# Design review: a minibinder for a DUF4878 protein

The target is a DUF4878 domain-containing protein from Carbonactinospora thermoautotrophica. All structures and binding effects here are computed estimates, not measurements.

Target sequence: MFRGGRQAVTLAVCGLAVAACGGAPGEAKGEKGVRDAVTAFARALVDDDPKAACDQLTDNAKRNAMATFHADTCEKAMERLAASLHDSTRKQAEDVPIAQVKIDGGNASVVFATKFIGEQDFDLKRVDGRWLLDDID

Starting design: MSEEEAEKEKIKKYEQKMKFLLYKIYKLLEKVKKKKNLSEEEKKQLERLEEYYKFYQEIILKNGEFLNEEEWKNIRKGLKFIYSELEKIAQ

A model of the two together, with the target as the first chain:
């Protein structure tokens, strides 16, 4: 990658800026989209941005999160999840330990090298041109 | 075995497994509460995790027979999360 003064705010711009020009995380059709969806969800938890976390979930995953964290909205469920994370889990979320991505049509799974938020894998579905997390916890 | 009987047997297995996981979490909570060097953040996390544990304990012990498979799967995910985060505090 180039360096120089133009790098100033290219931090979000490099390869990621190309994805940003393409829209929301998860829009890419292949493995990149699946990885982007999982990474965006994990980043949202670390950034205490429950709306962004919920935007990466299917309706099914939102309902399950609400049940799991005893909350009446997805955003409250994500707030509770984030507030319950150990610092080591928050550090793990900065570089989610994805070992494998499996894609079968409109379904995908991500297998972690080590458990992430208590789970060995996440399941995703492609909904309206976007990969969304369908089964997290 | 009928489809209804198979479903009831599956639910009973979930309930038994989750009661055992509740016990494991209880033991881990006892261990974590004995630590004297918890950070302020870990103390807050412990309070939140114990709150969720007590919520699940009440649901499982009082309402377990009325829960369907999807509800049990969500409980399992919640309990696994609690256990995993408590282990990190226990280190």
């Amino acid at each position: 990658m180039f360096r120089g003064g133009r790098q100033a705010v290219t931090l979000a711009v490099c390869g990621l800026a190309v994805a940003a020009c393409g829209g929301a995380p998860g829009e890419a059709k292949g493995e990149k989209g699946v990885r982007d969806a999982v990474t965006a969800f994990a980043r949202a938890l670390v950034d205490d941005d429950p709306k962004a976390a919920c935007d990466q979930l299917t309706d099914n995953a939102k309902r399950n999160a609400m049940a799991t964290f005893h909350a009446d909205t997805c955003e409250k469920a994500m707030e509770r999840l984030a507030a319950s994370l150990h610092d080591s889990t928050r550090k793990q979320a900065e570089d989610v330990p994805i070992a494998q991505v499996k894609i079968d049509g409109g379904n995908a799974s991500v297998v972690f090298a080590t458990k992430f938020i208590g789970e060995q894998d996440f399941d995703l579905k492609r909904v309206d041109g976007r990969w969304l997390l369908d089964d997290i916890d | 075995m009928s489809e209804e009987e198979a479903e009831k047997e599956k639910i009973k297995k979930y309930e038994q497994k989750m009661k055992f996981l509740l016990y494991k979490i209880y033991k881990l909570l006892e261990k974590v509460k004995k630590k004297k060097n918890l950070s302020e953040e870990e103390k807050k996390q412990l309070e939140r995790l114990e709150e969720y544990y007590k919520f699940y304990q009440e649901i499982i012990l009082k309402n377990g027979e009325f829960l369907n498979e999807e509800e049990w799967k969500n409980i399992r995910k919640g309990l696994k999360f609690i256990y995993s985060e408590l282990e990190k505090i226990a280190q």

The 91-residue binder meets the target with its second and third helices. Along helix 2, Glu42, Gln45, Arg48 and Tyr52 follow the target from His86 back to Arg80, while Phe55 and Tyr56 reach target His70 and Thr68. On helix 3, Phe81 faces a hydrophobic patch, Glu85 and Lys88 meet target His86 and Thr89, and Lys77 and Lys80 form salt bridges with target Asp135 and Glu119. This is the initial working design.

## The His86 loop and neighbouring hydrophobic patch

In round 1, E85L presumably makes the binder far inferior to the working design. Binder Glu85 lies against target Leu85 and hydrogen-bonds to Thr89 and the His86 backbone. Leucine cannot make those bonds, which may be why the variant has no reliable placement.

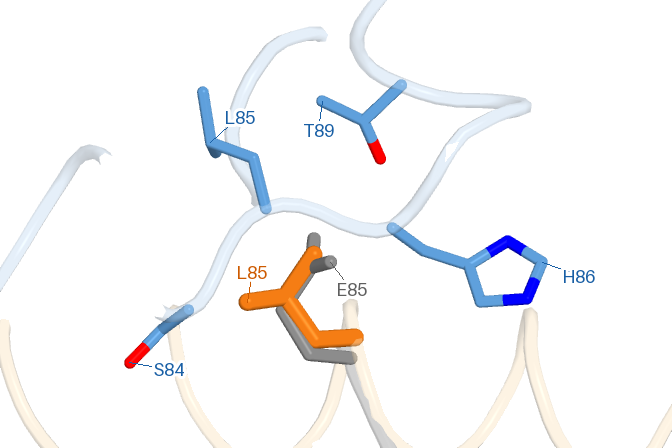
E85L beside target Leu85, His86 and Thr89, with the old side chain gray, the new one orange and target residues blue. Only one of the repeated predictions is pictured each time, with dashes for its possible hydrogen bonds; the description keeps to bonds found in a majority of the models.

In round 2, Q45L with R48Q makes predicted binding about the same. Binder Leu45 still touches target Ser84 and His86 but loses glutamine's bond to the Ser84 backbone. Binder residue 48 moves its hydrogen bond from target Ala83 to Ser84, and binder Tyr52 leaves target Arg80. Neither swap is kept.

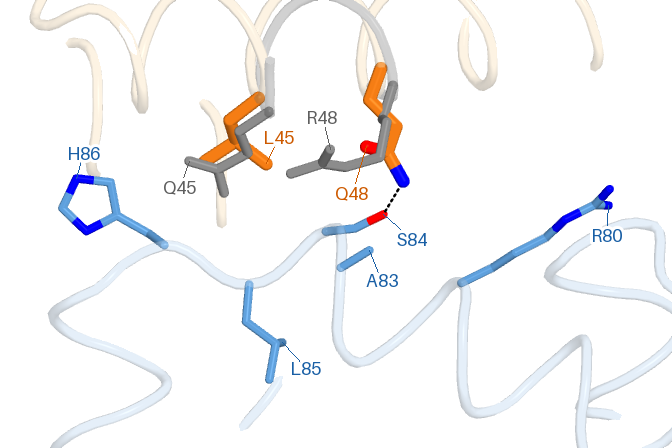
Q45L and R48Q near target Arg80, Ala83, Ser84 and His86.

Should round 3's Y56L, F81L and K88Y be adopted, the target is expected to be held far more weakly. They replace the side chains bonding to target Thr68 and Thr89 and shrink the one in the hydrophobic patch. No dependable complex emerges, and their effects cannot be separated.

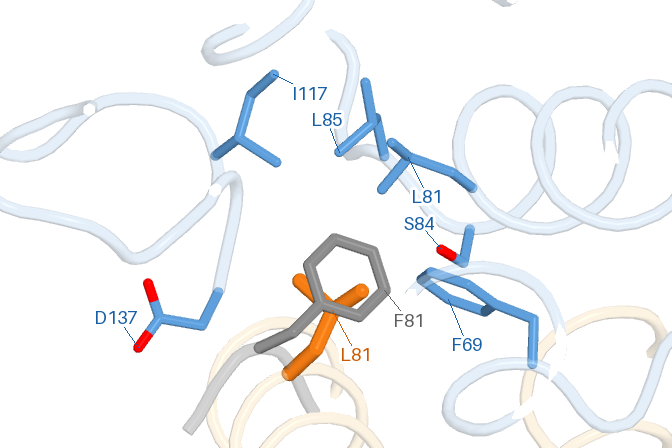
F81L facing target Phe69, Leu81, Leu85 and Ile117.

Round 4's E42Q and F81W variant is predicted to be less able to bind. Binder Glu42, which bonds to target His86, loses its charge, and tryptophan may be too bulky for the patch. With the pose uncertain, either could matter.

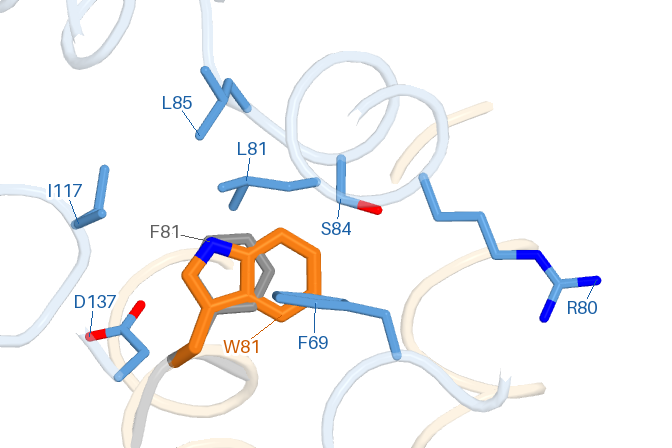
F81W laid onto the earlier pose, near target Phe69, Leu81 and Ile117.

The expected effect on affinity of Q45V, R48Q and L49A in round 5 is strongly detrimental. All shorten helix 2 side chains facing target Ala83 or Ser84, though binder Leu49 only grazes the latter. Helix packing might also suffer, but there is no trustworthy pose to judge from.

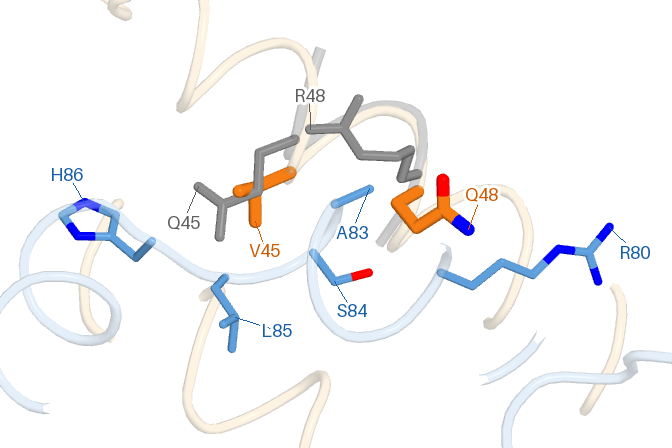
Q45V and R48Q beside target Ala83, Ser84 and His86.

In round 6, R48K, N74H and E85V presumably make a far inferior binder, and its position is unresolved. Valine cannot keep Glu85's hydrogen bonds. The other swaps alter the link to the target's Ala83 backbone and a faint helix 3 contact near target Thr68, so blame may be shared.

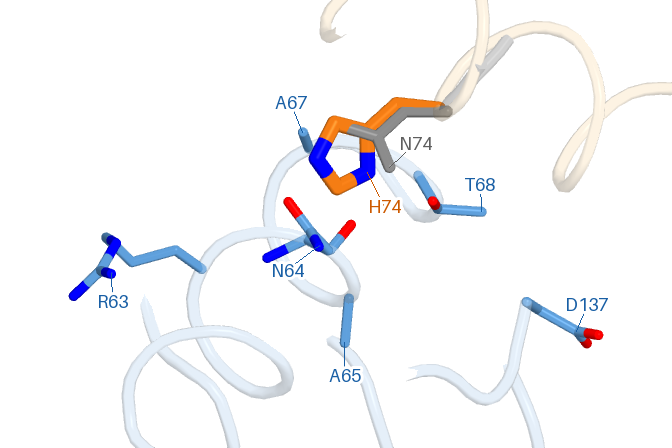
N74H laid onto the earlier pose, near target Asn64, Ala67 and Thr68.

Round 7's Q45L, N74H and K88D make predicted binding much weaker. Binder Lys88 rests on target His86 and bonds to Thr89, which a short, oppositely charged aspartate may fail to do. Lacking a clear pose, that remains only one possible cause.

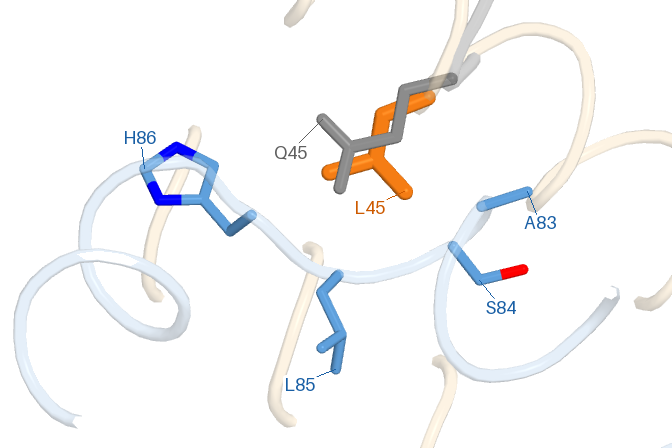
Q45L near target Ala83, Ser84, Leu85 and His86.

Should round 8's E85R be adopted, the modelled hold on the target is far weaker. Arginine replaces a hydrogen-bond acceptor with a longer, positive donor, probably a poor match for the target's His86 backbone and Thr89. No convincing placement results.

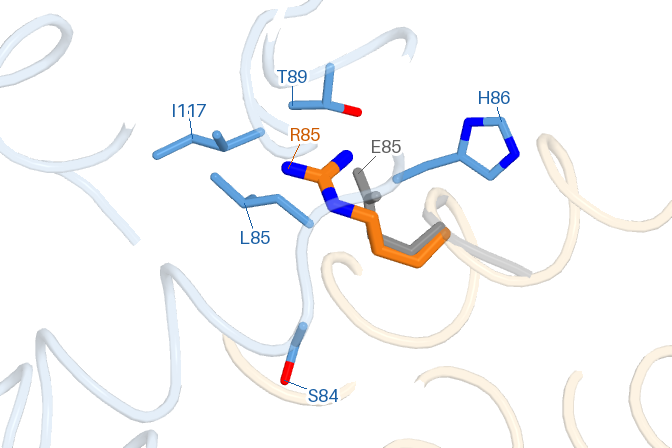
E85R laid onto the earlier pose, beside target His86 and Thr89.

Round 9's K80P and K88R are expected to leave the binder less able to bind. Proline cannot keep the salt bridge to target Glu119 and may distort helix 3. The complex is too uncertain to show how arginine fares beside target His86.

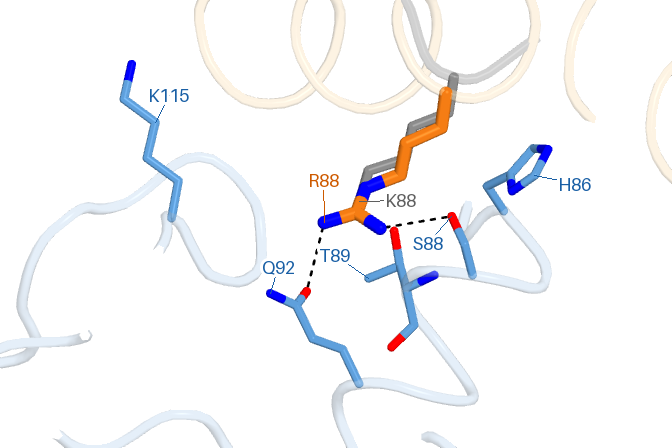
K88R near target His86, Ser88, Thr89 and Gln92.

For Y56A and E85S in round 10, the computed effect on affinity is severely detrimental. Alanine cannot bond to the target's Thr68 backbone, and serine probably lacks glutamate's reach toward target His86 and Thr89. The binder finds no settled position.

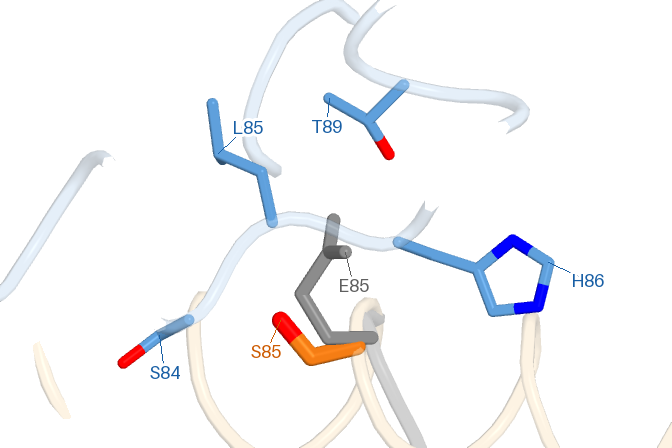
E85S laid onto the earlier pose, beside target Leu85, His86 and Thr89.

In round 11, E85I with K88R presumably makes the binder far inferior, again without a reliable pose. Both residues face target His86 and Thr89, and isoleucine's inability to bond there fits the earlier losses at binder position 85. The starting sequence remains the working design.

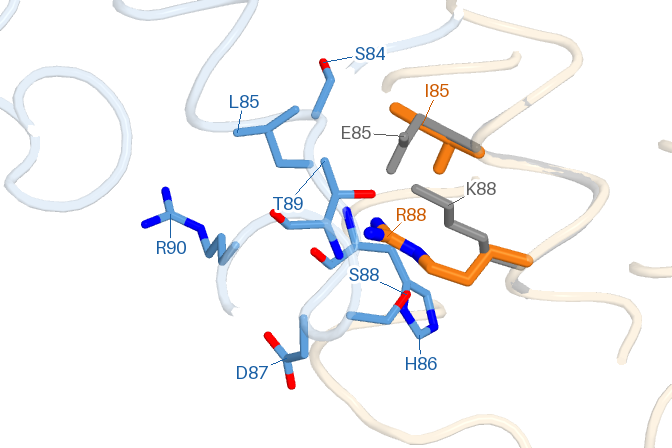
E85I and K88R laid onto the earlier pose, near target His86 and Thr89.

In round 12, Q45L alone makes predicted binding stronger. Binder Leu45 gives up the bond to the target's Ser84 backbone, keeps contact with Ser84 and His86, and adds target Leu85. Nonpolar packing seems worth more here than the hydrogen bond, suggesting that companion swaps masked the benefit in rounds 2 and 7. Q45L is carried forward.

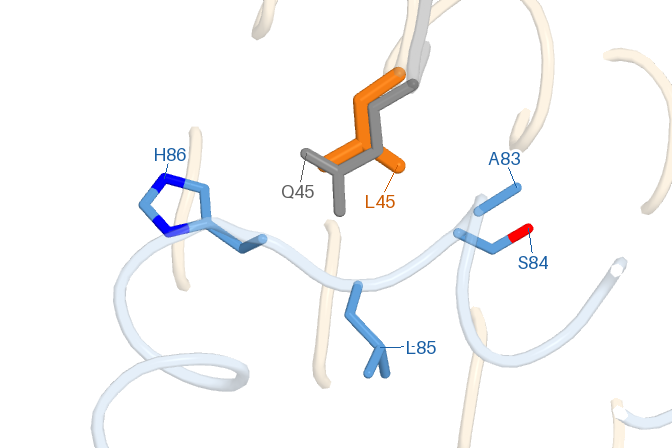
Q45L beside target Ser84, Leu85 and His86.

## The Phe69 face and the Ser84 edge

Should round 13's F55Y and K77F be adopted, the target is predicted to be held far more tightly. Binder Tyr55 keeps the contact with target His70 and adds a hydrogen bond to it. Binder Phe77 trades lysine's contacts with target Asp135 and Asp137 for Thr68, Phe69, Ile117 and Glu119, plausibly burying more of the hydrophobic patch. Either swap may drive the gain, and both are kept.

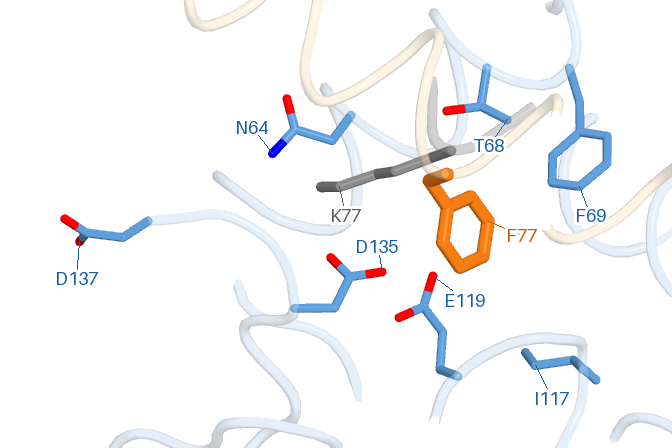
K77F among target Thr68, Phe69, Ile117, Glu119 and Asp135.

Round 14's L45E and Y52R variant is modelled as far less able to bind. In the working design, Leu45 lies against target Ser84 and His86, and binder Tyr52 now rests on target Phe69. Burying charges at these sites is probably costly, though no credible pose confirms it.

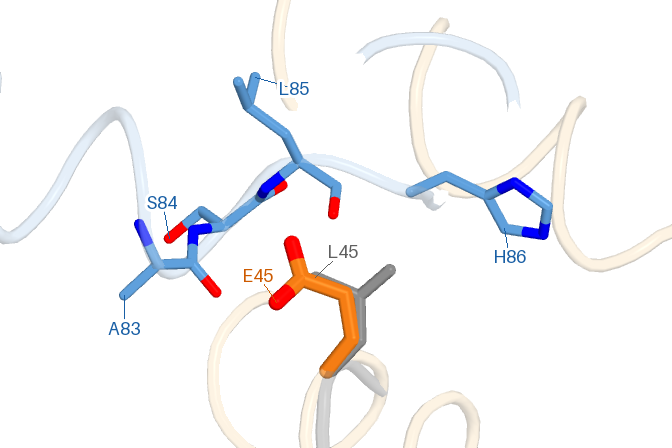
L45E laid onto the earlier pose, near target Ser84, Leu85 and His86.

The expected effect of L45G, E70S and I89M on affinity in round 15 is detrimental. Binder Gly45 only brushes target Ala83, and binder Ser70 loses a faint contact with target Asn60 and Asn64. Binder Met89 settles against target His86, but neither this nor gains elsewhere appear to offset the lost packing.

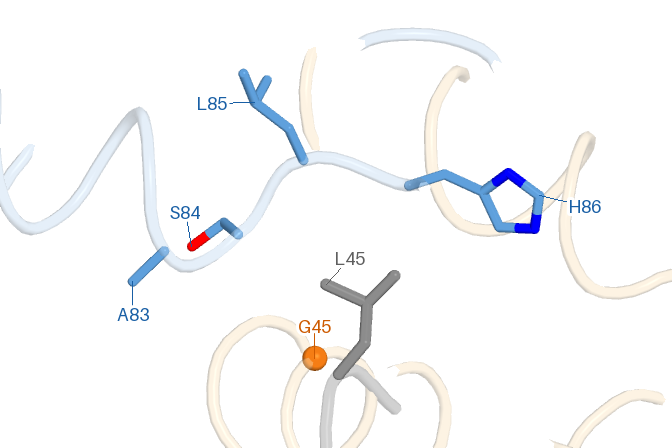
L45G beside target Ala83, Ser84 and His86.

In round 16, F81A presumably makes the binder inferior to the working design. The ring covers target Phe69, Leu81, Ser84, Leu85 and Ile117, whereas alanine scarcely reaches Ile117, probably leaving a gap. Binder Glu41 also comes near the like-charged target Asp87.

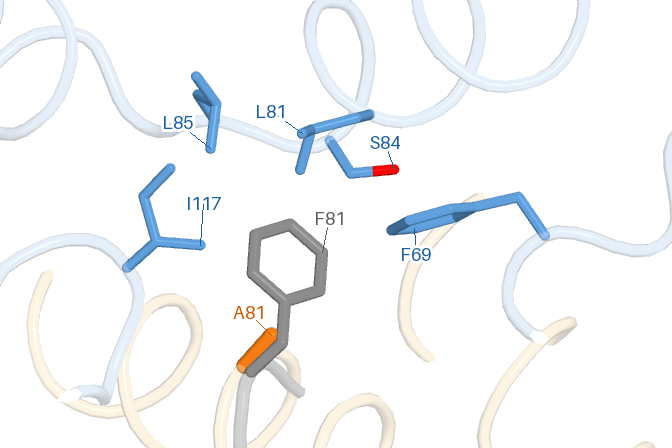
F81A facing target Phe69, Leu81, Leu85 and Ile117.

Round 17's Y52M and F81L make predicted binding stronger. Binder Met52 stays on target Phe69, and binder Leu81 contacts target Phe69, Leu81 and Ile117. Binder Glu42, Asn74 and Phe77 gain contacts with target His86, Thr68 and Ile136, respectively, so the slimmer pair may let the helices sit closer. Both are kept. F81L also appears in round 3's losing combination, so its value may depend on its neighbours.

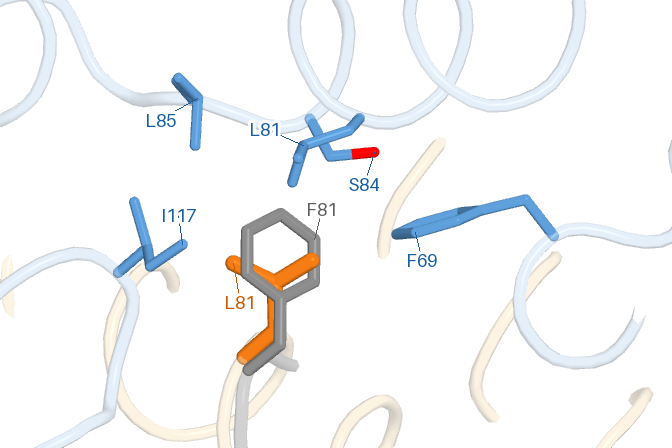
F81L near target Phe69, Leu81 and Ile117.

## Outer positions and the Asn64 rim

Should round 18's S39T, E71Q and Q91A be adopted, the target is expected to be held about as tightly. Binder positions 39 and 91 lie in loops and 71 in helix 3, and none engages the target steadily before or after. The working design is unchanged.

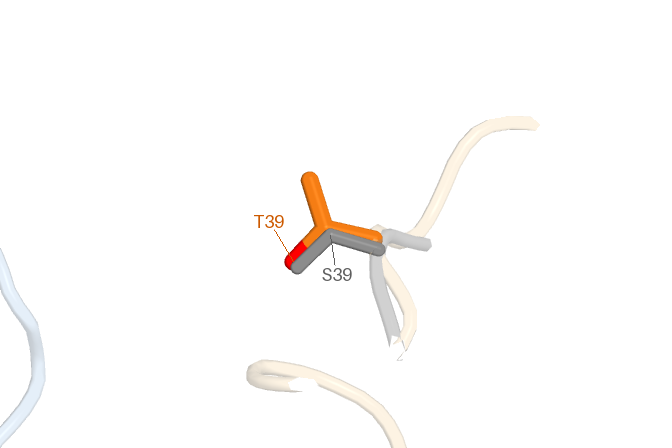
S39T, with no target residue close enough to draw.

Round 19's N63Y, E70Q and I82V are predicted to leave the binder better able to bind. On helix 3, Gln70 rests on target Asn64 and hydrogen-bonds to it, where glutamate only skimmed the surface. This amide pairing is the visible gain, but binder Tyr63 and Val82, which lack steady target contacts, could help indirectly. All are kept.

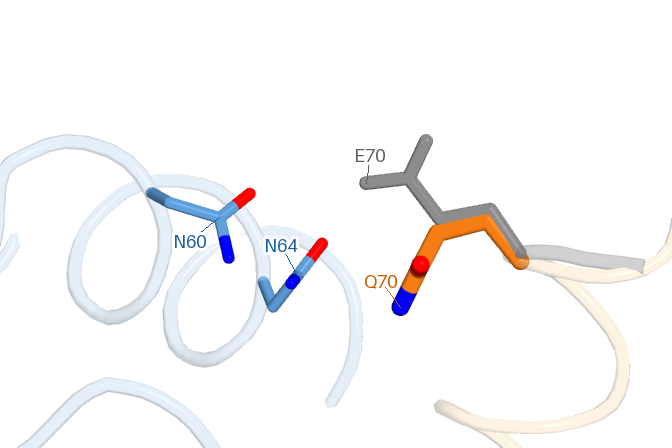
E70Q beside target Asn60 and Asn64.

## The whole interface

The best design carries Q45L, Y52M, F55Y, N63Y, E70Q, K77F, F81L and I82V. Its interface is confidently modelled, and its predicted binding is far better than the start's.

Final sequence: MSEEEAEKEKIKKYEQKMKFLLYKIYKLLEKVKKKKNLSEEEKKLLERLEEMYKYYQEIILKYGEFLNEQEWKNIRFGLKLVYSELEKIAQ

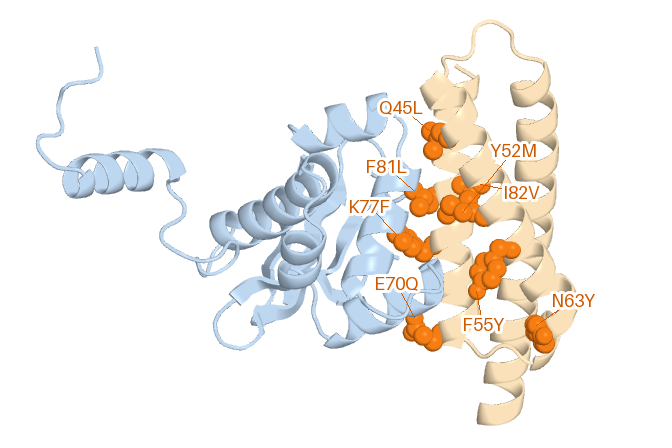
The final complex, with the target pale blue, the binder pale orange and side chains that differ from the start as orange spheres.

The predictions favor a hydrophobic centre with polar edges. Binder Met52, Phe77 and Leu81 cover the patch around target Phe69, while binder Leu45 lies along target Ser84 to His86. Binder position 85 calls for glutamate, bonded to target His86 and Thr89: every variant replacing it fares far worse. At the edges, the favored design pairs binder Tyr55, Gln70 and Lys80 with target His70, Asn64 and Glu119, and retains hydrogen bonds from binder Glu42, Arg48, Tyr56 and Lys88, though none of these is tested alone.

The predictions argue most directly against replacing binder Glu85 or cutting position 81 down to alanine. Combined swaps also caution against charge at 45 and 52, glycine at 45, proline at 80, tryptophan at 81 and aspartate at 88.